# Nanobody edits against an Arenimonas DUF952 domain-containing protein

Target, a DUF952 domain-containing protein from Arenimonas: MSVQALPFGVYILAREADWARAHELGYWHTPALESEGFIHAASHEQVPGVYARHFADHVKVFVLKLDEAALVDYLQWDAHPVTGELYPHITAPIPLESVERVYEWPLEY

Starting nanobody, numbered sequentially along the chain: QVQLQESGGGLVQAGGSLRLSCAASGSIVSSAGATWYRQAPGKQREWVATMVKNGDTVYASSVEGRFTLSRDNAKNTVYLQMNSLKPEDTAVYYCNLMHRGRNYWGQGTQVTVSS

Here is the predicted structure of the unmutated complex.
Amino acid sequence: MSVQALPFGVYILAREADWARAHELGYWHTPALESEGFIHAASHEQVPGVYARHFADHVKVFVLKLDEAALVDYLQWDAHPVTGELYPHITAPIPLESVERVYEWPLEY
Amino acid sequence: QVQLQESGGGLVQAGGSLRLSCAASGSIVSSAGATWYRQAPGKQREWVATMVKNGDTVYASSVEGRFTLSRDNAKNTVYLQMNSLKPEDTAVYYCNLMHRGRNYWGQGTQVTVSS
């Protein structure tokens, strides 16, 4: 299965260094939580576009599937202010235990 | 109370292999996240590999293709198979299991790779 056909769900894209730092901290956190009030996430269909816009600098990227049931109190869907597209946002640091599946992107090779 | 015991470290020549074990005293391995870290003298602890609770594995670029993380639920043990070892892999290796919000750590096992 290619990463382009990800299972239904909510995902975080993570650079290797940021994933490693999350392990040192015990949770996933981004500056956006402090500055915007939430961590940016993506639906399974949105992952390729998010990768292309923000992660296509050729570094290894992990695509982390979240346990939505564990995060139900923190997950919200907000409209992008320019496009109106709904994106999932997480309003608290994400415990690493809440990552239920991991994929590498891009898989084409 | 869950306790972890790491084993399998030692001295090996470059190009050789070692298999590290992380044995838990409780039956938590089948549903825990497992992570290996390493710390070389004078350096900060470095993430090596993670198995998330559903069994998927992810590796640091420095070890991908050479190290393989696995588990044996019947033995309540996580393994790190290390192949094609390099002097740069010399470090104390630590196992961490995360289960239901609790972190369990071993005391570390020394791996020394000689040229």

All structures were modeled rather than measured, so every effect on binding should be read as a prediction.

## Step 1: p.Thr50Tyr

In the presence of p.Thr50Tyr in CDR2, predicted binding appeared greatly diminished. Thr50 had rested against and hydrogen-bonded to His23, on a target helix, whereas the variant could not be placed reliably. Tyrosine kept a hydroxyl group, but its ring was probably too large for this site.

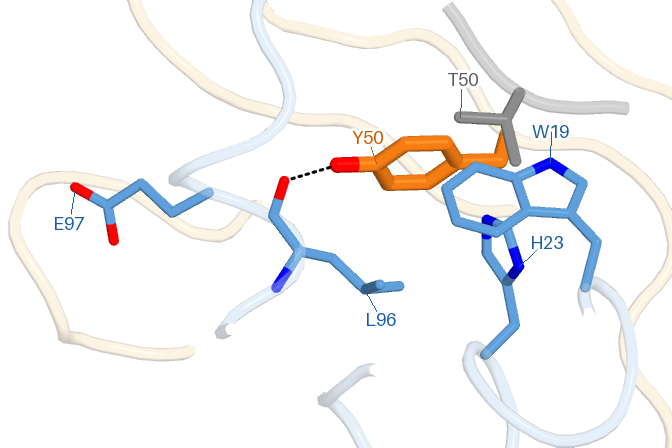
The p.Thr50Tyr edit near target Trp19 and His23, with the old side chain gray, the new one orange and target residues blue. Each close-up shows one of several predicted models, with close polar atoms joined by dashes; a bond that most other predictions lack is treated as absent in the text.

## Step 2: p.Asp56Asn and p.Arg100Tyr

The variant with p.Asp56Asn (CDR2) and p.Arg100Tyr (CDR3) underperformed the parent sequence in predicted binding. Asp56 had formed a salt bridge with target Arg101 and a hydrogen bond to the target's Val102 backbone, while the binder's Arg100 backbone had bonded to target Glu97. The nanobody shifted, with Asn56 bonding to the backbone of target Leu25 and Tyr100 making no lasting contact. Neither edit could be blamed alone.

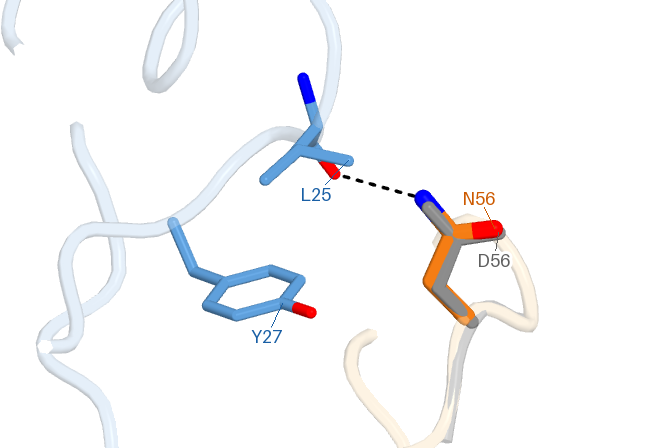
The p.Asp56Asn edit near target Leu25 and Tyr27, with the old binder laid onto the new pose.

## Step 3: p.Thr35Ser and p.Tyr59Trp

Computationally, the binder carrying p.Thr35Ser (CDR1) and p.Tyr59Trp (CDR2) bound very unfavorably compared with the parent sequence. Thr35 had touched target His23, and the Tyr59 backbone had hydrogen-bonded to Lys60 in a target loop. No dependable binding mode emerged, perhaps because of the lost methyl group, the larger ring or both.

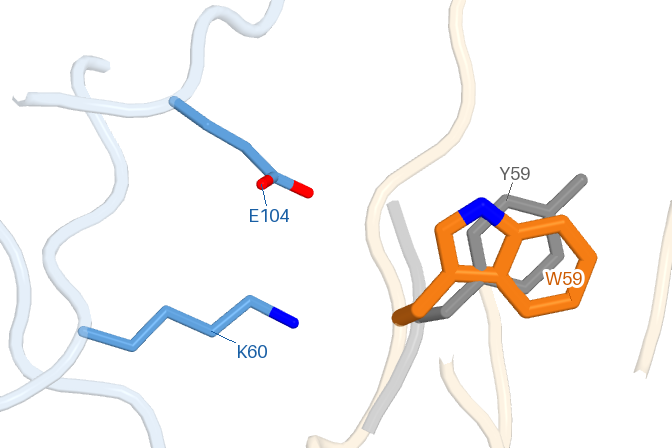
The p.Tyr59Trp edit near target Lys60 and Glu104, with the variant laid onto the earlier design's pose.

## Step 4: p.Val58Trp

Against the target, p.Val58Trp in CDR2 made for a worse predicted binder. Val58 had nestled among target Trp19, Phe62 and Val102, and the variant's position was uncertain. This hydrophobic patch apparently had room for a small branched side chain but not an indole.

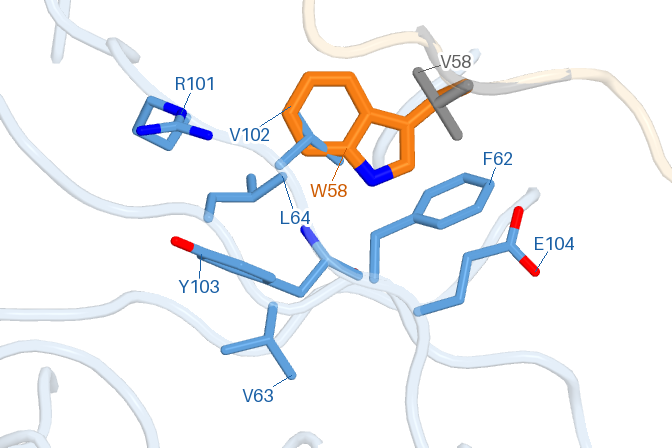
The p.Val58Trp edit near target Phe62 and Val102, with the variant laid onto the earlier design's pose.

## Step 5: p.Lys53Ser

With p.Lys53Ser in CDR2, the nanobody was predicted to bind much worse. Lys53 had formed a salt bridge with target Asp67, and the variant found no well-defined placement. Short, neutral serine presumably could not replace that long-reaching positive charge.

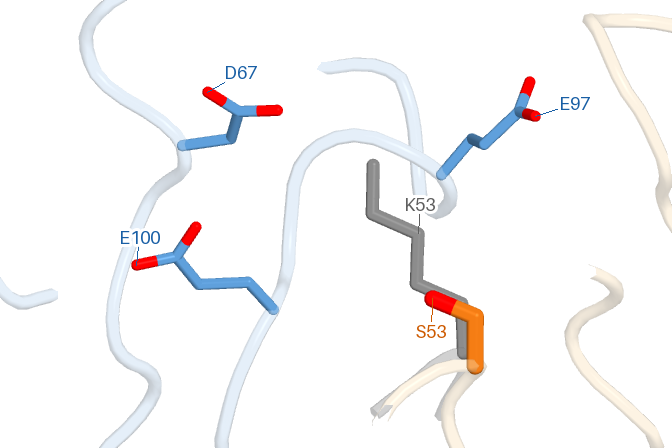
The p.Lys53Ser edit near target Asp67, Glu97 and Glu100, with the variant laid onto the earlier design's pose.

## Step 6: p.Lys53Asn

In the presence of p.Lys53Asn, modeled binding appeared sharply diminished. This edit also removed the charge that had paired with target Asp67 and left the complex poorly defined. Together, the serine and asparagine results suggested that polarity alone was insufficient beside this acidic surface.

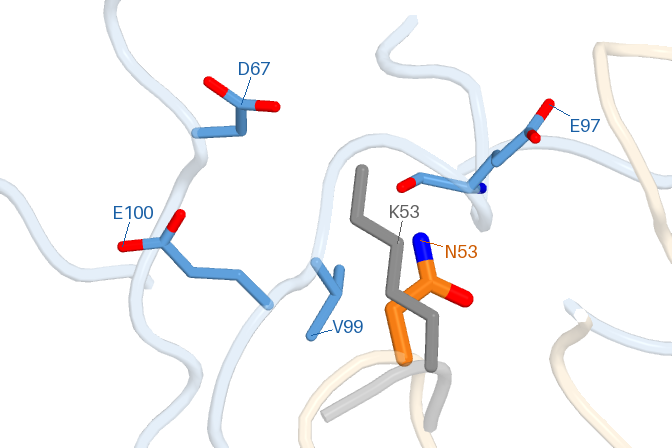
The p.Lys53Asn edit near target Asp67, Glu97 and Glu100, with the variant laid onto the earlier design's pose.

## Step 7: p.Asn54Lys

The p.Asn54Lys variant outperformed the parent sequence in predicted binding and replaced it. Asn54, in CDR2, had hydrogen-bonded to the backbone of target Glu100 and touched target Arg101. Lys54 lay along both strand residues and formed a salt bridge with Glu100, so its length and charge may both have helped.

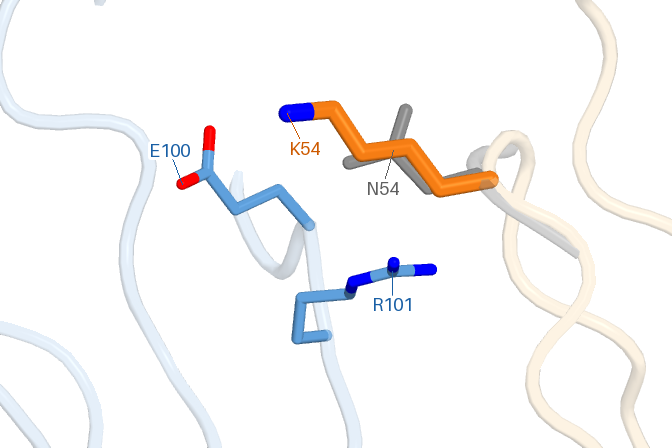
The p.Asn54Lys edit beside target Glu100 and Arg101.

## Step 8: p.Asp56Lys and p.Gly101Ser

Computationally, the binder carrying p.Asp56Lys (CDR2) and p.Gly101Ser (CDR3) bound far less favorably than the parent sequence. Asp56 had paired with target Arg101, and the binder's Gly101 backbone had bonded to target Glu97. The variant had no trustworthy placement. Lysine may have repelled the arginine, or serine may have constrained the loop.

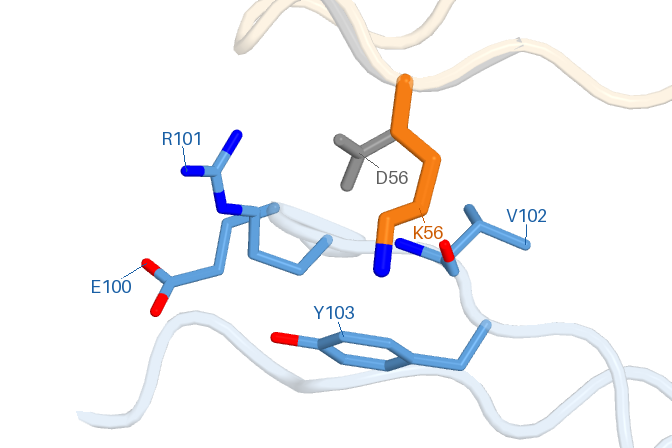
The p.Asp56Lys edit near target Arg101 and Val102, with the variant laid onto the earlier design's pose.

## Step 9: p.Val52Ile

Against the target, p.Val52Ile in CDR2 made for a much worse predicted binder. Val52 had sat against target Val102, whereas the variant did not settle into a reliable orientation. Such a large effect from one added carbon suggested a tight fit against the target strand.

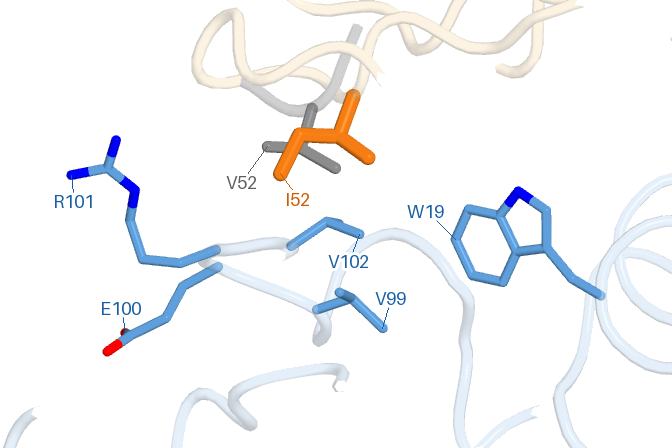
The p.Val52Ile edit near target Trp19, Val99 and Val102.

## Step 10: p.Asp56Glu

With p.Asp56Glu, the nanobody was expected to bind far worse. Asp56 had engaged target Arg101 and Val102, but the binder moved and Glu56 only grazed target Leu25 and Tyr27. Because the charge was retained, the extra length was the likely problem.

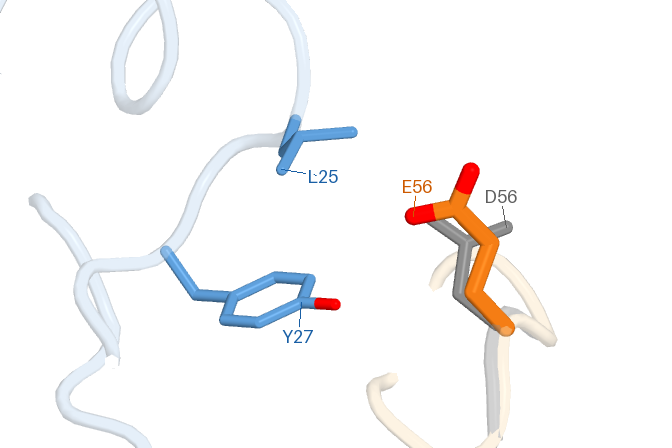
The p.Asp56Glu edit near target Leu25 and Tyr27, with the old binder laid onto the new pose.

## Step 11: p.Gly33Ile

In the presence of p.Gly33Ile in CDR1, predicted binding appeared enhanced, and the edit was carried forward. Gly33 had made no persistent contact, whereas Ile33 leaned on Leu96 and Glu97 in a target helix, probably filling unused space. The binder's Lys53 gained contact and a salt bridge with Glu97, while its Lys54 lost the bridge to target Glu100.

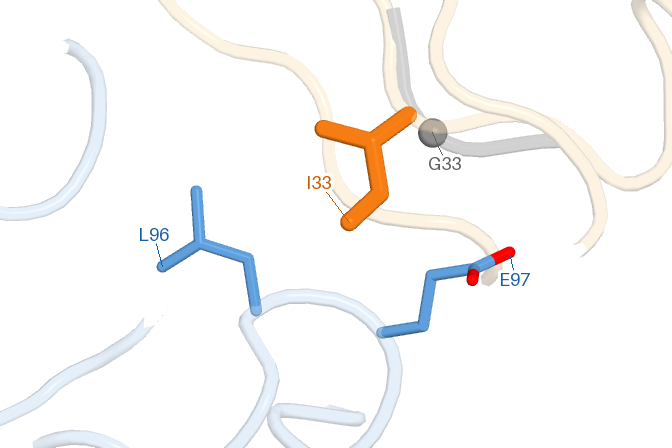
The p.Gly33Ile edit beside target Leu96 and Glu97.

## Step 12: p.Met98Arg

The predicted binding of the p.Met98Arg variant paralleled that of the parent sequence, which was retained. Like methionine, this CDR3 arginine lay against target Leu96 and Glu97, presumably through its long aliphatic stem. Framework Tyr37 gained a hydrogen bond to the backbone of target His23, while the binder's Lys53 lost its salt bridge with Glu97.

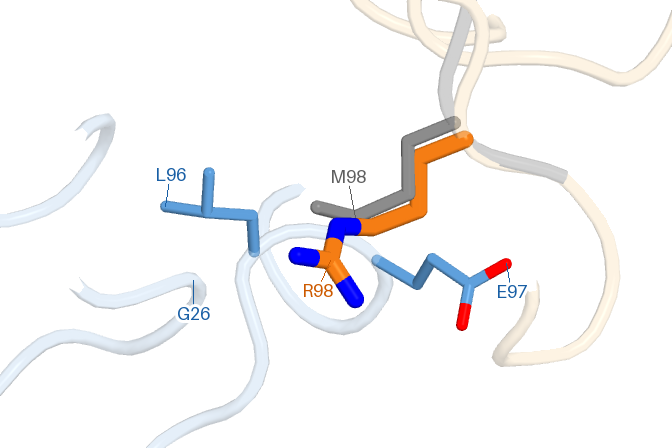
The p.Met98Arg edit near target Gly26, Leu96 and Glu97.

## Step 13: p.Asp56Thr and p.Val58Pro

Computationally, the binder carrying p.Asp56Thr and p.Val58Pro bound very unfavorably compared with the parent sequence. These CDR2 positions had together covered target Trp19, Phe62, Arg101 and Val102, and the variant could not be positioned with confidence. Threonine removed a charge and proline may have distorted the backbone, but this step did not separate their effects.

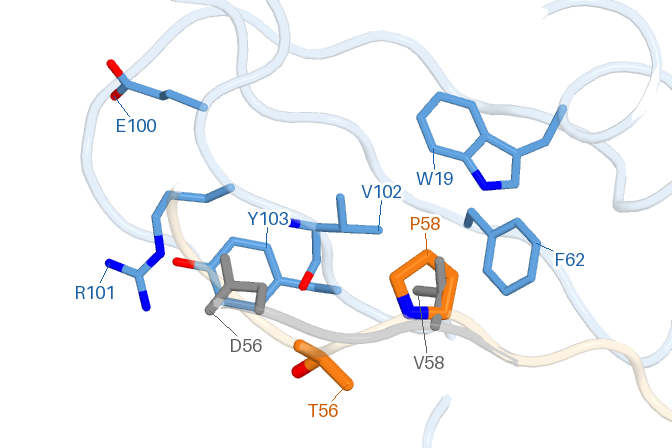
The p.Asp56Thr and p.Val58Pro edits near target Trp19, Phe62, Arg101 and Val102, with the variant laid onto the earlier design's pose.

## Step 14: p.Ile33Asn and p.Thr50Trp

Against the target, p.Ile33Asn with p.Thr50Trp made for a far worse predicted binder. Asn33 traded close contact with target Leu96 and Glu97 for a hydrogen bond to the Leu96 backbone. Trp50 reached target Val99 and Val102 but lacked threonine's hydrogen bond to target His23. The binder's Thr35, Trp47 and Lys53 also lost contacts, consistent with crowding by the ring, although either edit could have contributed.

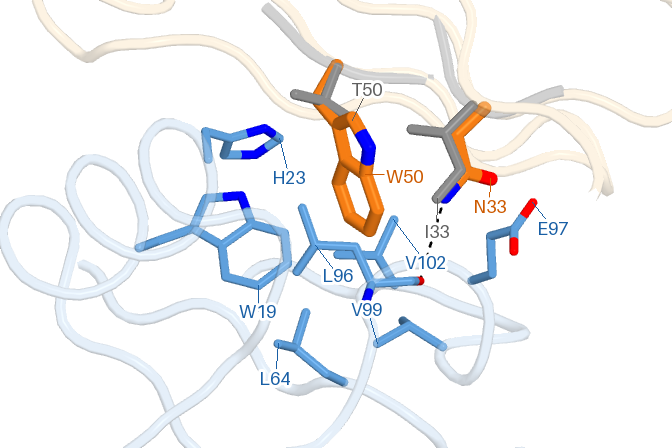
The p.Ile33Asn and p.Thr50Trp edits near target Trp19, His23, Leu96 and Glu97.

## Step 15: p.Asp56Asn

With p.Asp56Asn alone, the nanobody was predicted to bind worse. Asn56 still touched target Arg101 and bonded to the target's Val102 backbone, but the salt bridge disappeared, plausibly contributing to the decline. Elsewhere in the binder, Val52 lost contact with Val102, Lys53 lost its bridge to target Glu97, and Lys54 regained one with target Glu100.

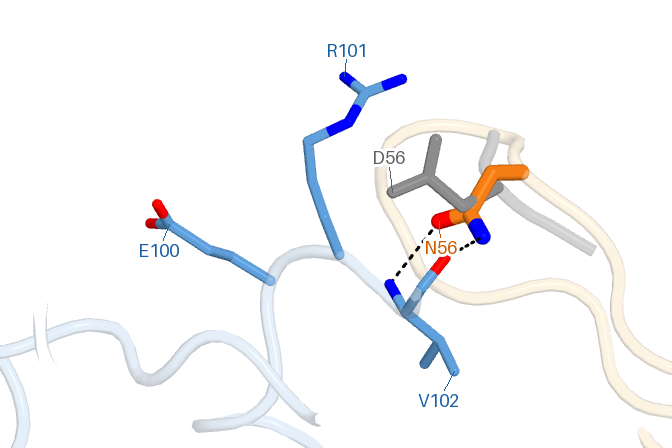
The p.Asp56Asn edit beside target Glu100, Arg101 and Val102.

## Step 16: p.Ile33Val and p.Asp56Thr

In the presence of p.Ile33Val and p.Asp56Thr, predicted binding appeared essentially unaffected, and the parent sequence was kept. Val33 touched target Glu97 but no longer Leu96. Thr56 lacked the salt bridge yet preserved aspartate's other contacts with target Arg101 and Val102. The binder's Val52 gained contact with target Val99 and Glu100, and its Lys54 formed a backbone hydrogen bond with Glu100, possibly compensating. The charge at position 56 thus seemed dispensable here, making proline the likelier culprit in step 13.

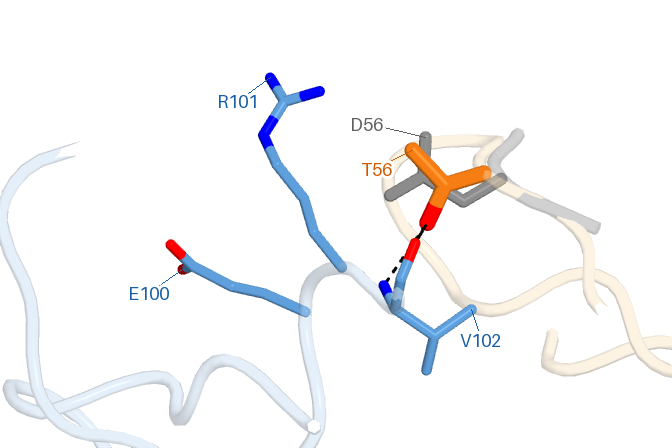
The p.Asp56Thr edit beside target Glu100, Arg101 and Val102.

## Step 17: p.Val58Thr and p.Met98Arg

The variant with p.Val58Thr and p.Met98Arg outperformed the parent sequence in predicted binding, and both edits were carried forward. Thr58 kept valine's contacts with target Phe62 and Val102 and now hydrogen-bonded to target Trp19, while Arg98 touched target Leu96 but not Glu97. In the binder, Tyr37 gained a bond to the target's His23 backbone, and Trp47, Lys53 and Tyr59 lost interactions. Since p.Met98Arg alone had been neutral, the gain probably came from threonine, which offered a hydroxyl within a valine-like shape.

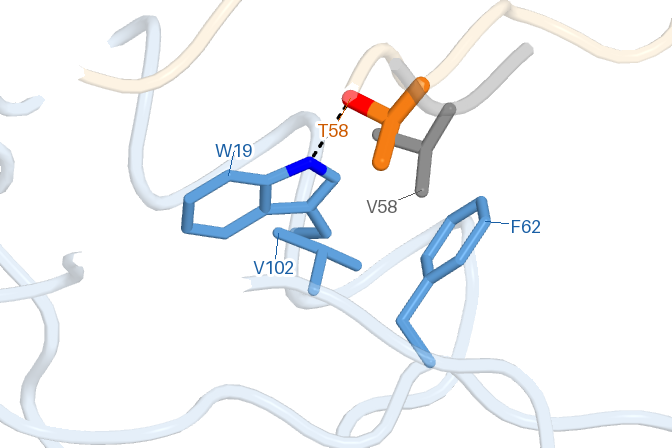
The p.Val58Thr edit beside target Trp19, Phe62 and Val102.

## Step 18: p.Thr50His and p.Lys54His

Computationally, the binder carrying p.Thr50His and p.Lys54His bound unfavorably compared with the parent sequence. His50 and His54 still touched target His23 and Glu100, respectively, but each lost its hydrogen bond to that partner. Framework Ser61 lost its bonds to target Glu16, which now lay near the like-charged binder Glu64. A new salt bridge from the binder's Arg98 to target Glu97 apparently did not offset these changes.

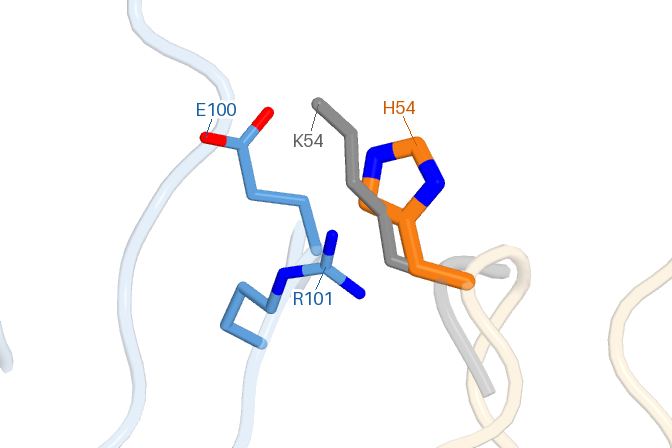
The p.Lys54His edit beside target Glu100 and Arg101.

## Step 19: p.Val52Asp and p.His99Asn

Against the target, p.Val52Asp (CDR2) with p.His99Asn (CDR3) made for a much worse predicted binder. Val52 had lain along target Glu100, Arg101 and Val102, whereas His99 had only brushed target Glu97. No reliable complex was obtained. A carboxylate in valine's snug site was a plausible cause, although it was not tested alone.

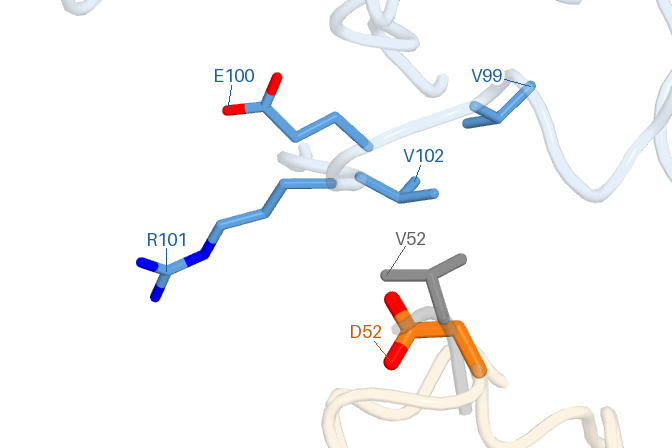
The p.Val52Asp edit near target Val99, Glu100, Arg101 and Val102.

## Final design and the target's preferences

The best design came from step 17 and was predicted to bind far better than the starting nanobody, with a confidently modeled interface. It carried p.Gly33Ile, p.Asn54Lys, p.Val58Thr and p.Met98Arg.

Final sequence: QVQLQESGGGLVQAGGSLRLSCAASGSIVSSAIATWYRQAPGKQREWVATMVKKGDTTYASSVEGRFTLSRDNAKNTVYLQMNSLKPEDTAVYYCNLRHRGRNYWGQGTQVTVSS

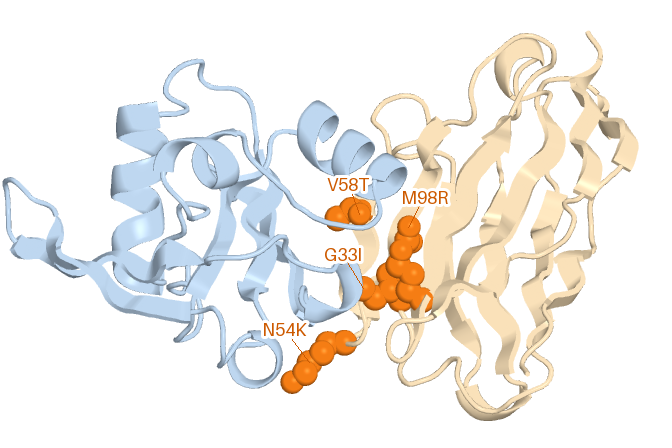
The whole final complex, with the target pale blue, the binder pale orange and side chains that differ from the start as orange spheres.

The predictions favored a closely fitted CDR2 along the target's Glu100 to Val102 strand. On the binder, this meant valine at 52, lysine at 53 and 54 near acidic target residues, and a short side chain at 56, either aspartate or, alongside Val33, threonine. Position 58 favored a small branched residue, apparently best one that could hydrogen-bond to target Trp19.

The target helix bearing Trp19 and His23 was held by the binder's Thr35, Tyr37, Trp47 and Thr50, with binder Ser61 bonding to target Glu16. Against target Leu96 and Glu97, the models favored a branched hydrophobic residue at binder position 33 and accepted methionine or arginine at 98, while the binder's backbone at 100 and 101 bonded to Glu97.

The predictions argued against rings at binder positions 50 and 58, extra bulk at 52, short neutral residues at 53, and glutamate or asparagine at 56. Lysine at 56, proline at 58 and aspartate at 52 were also suspect, although each was tested only with another edit.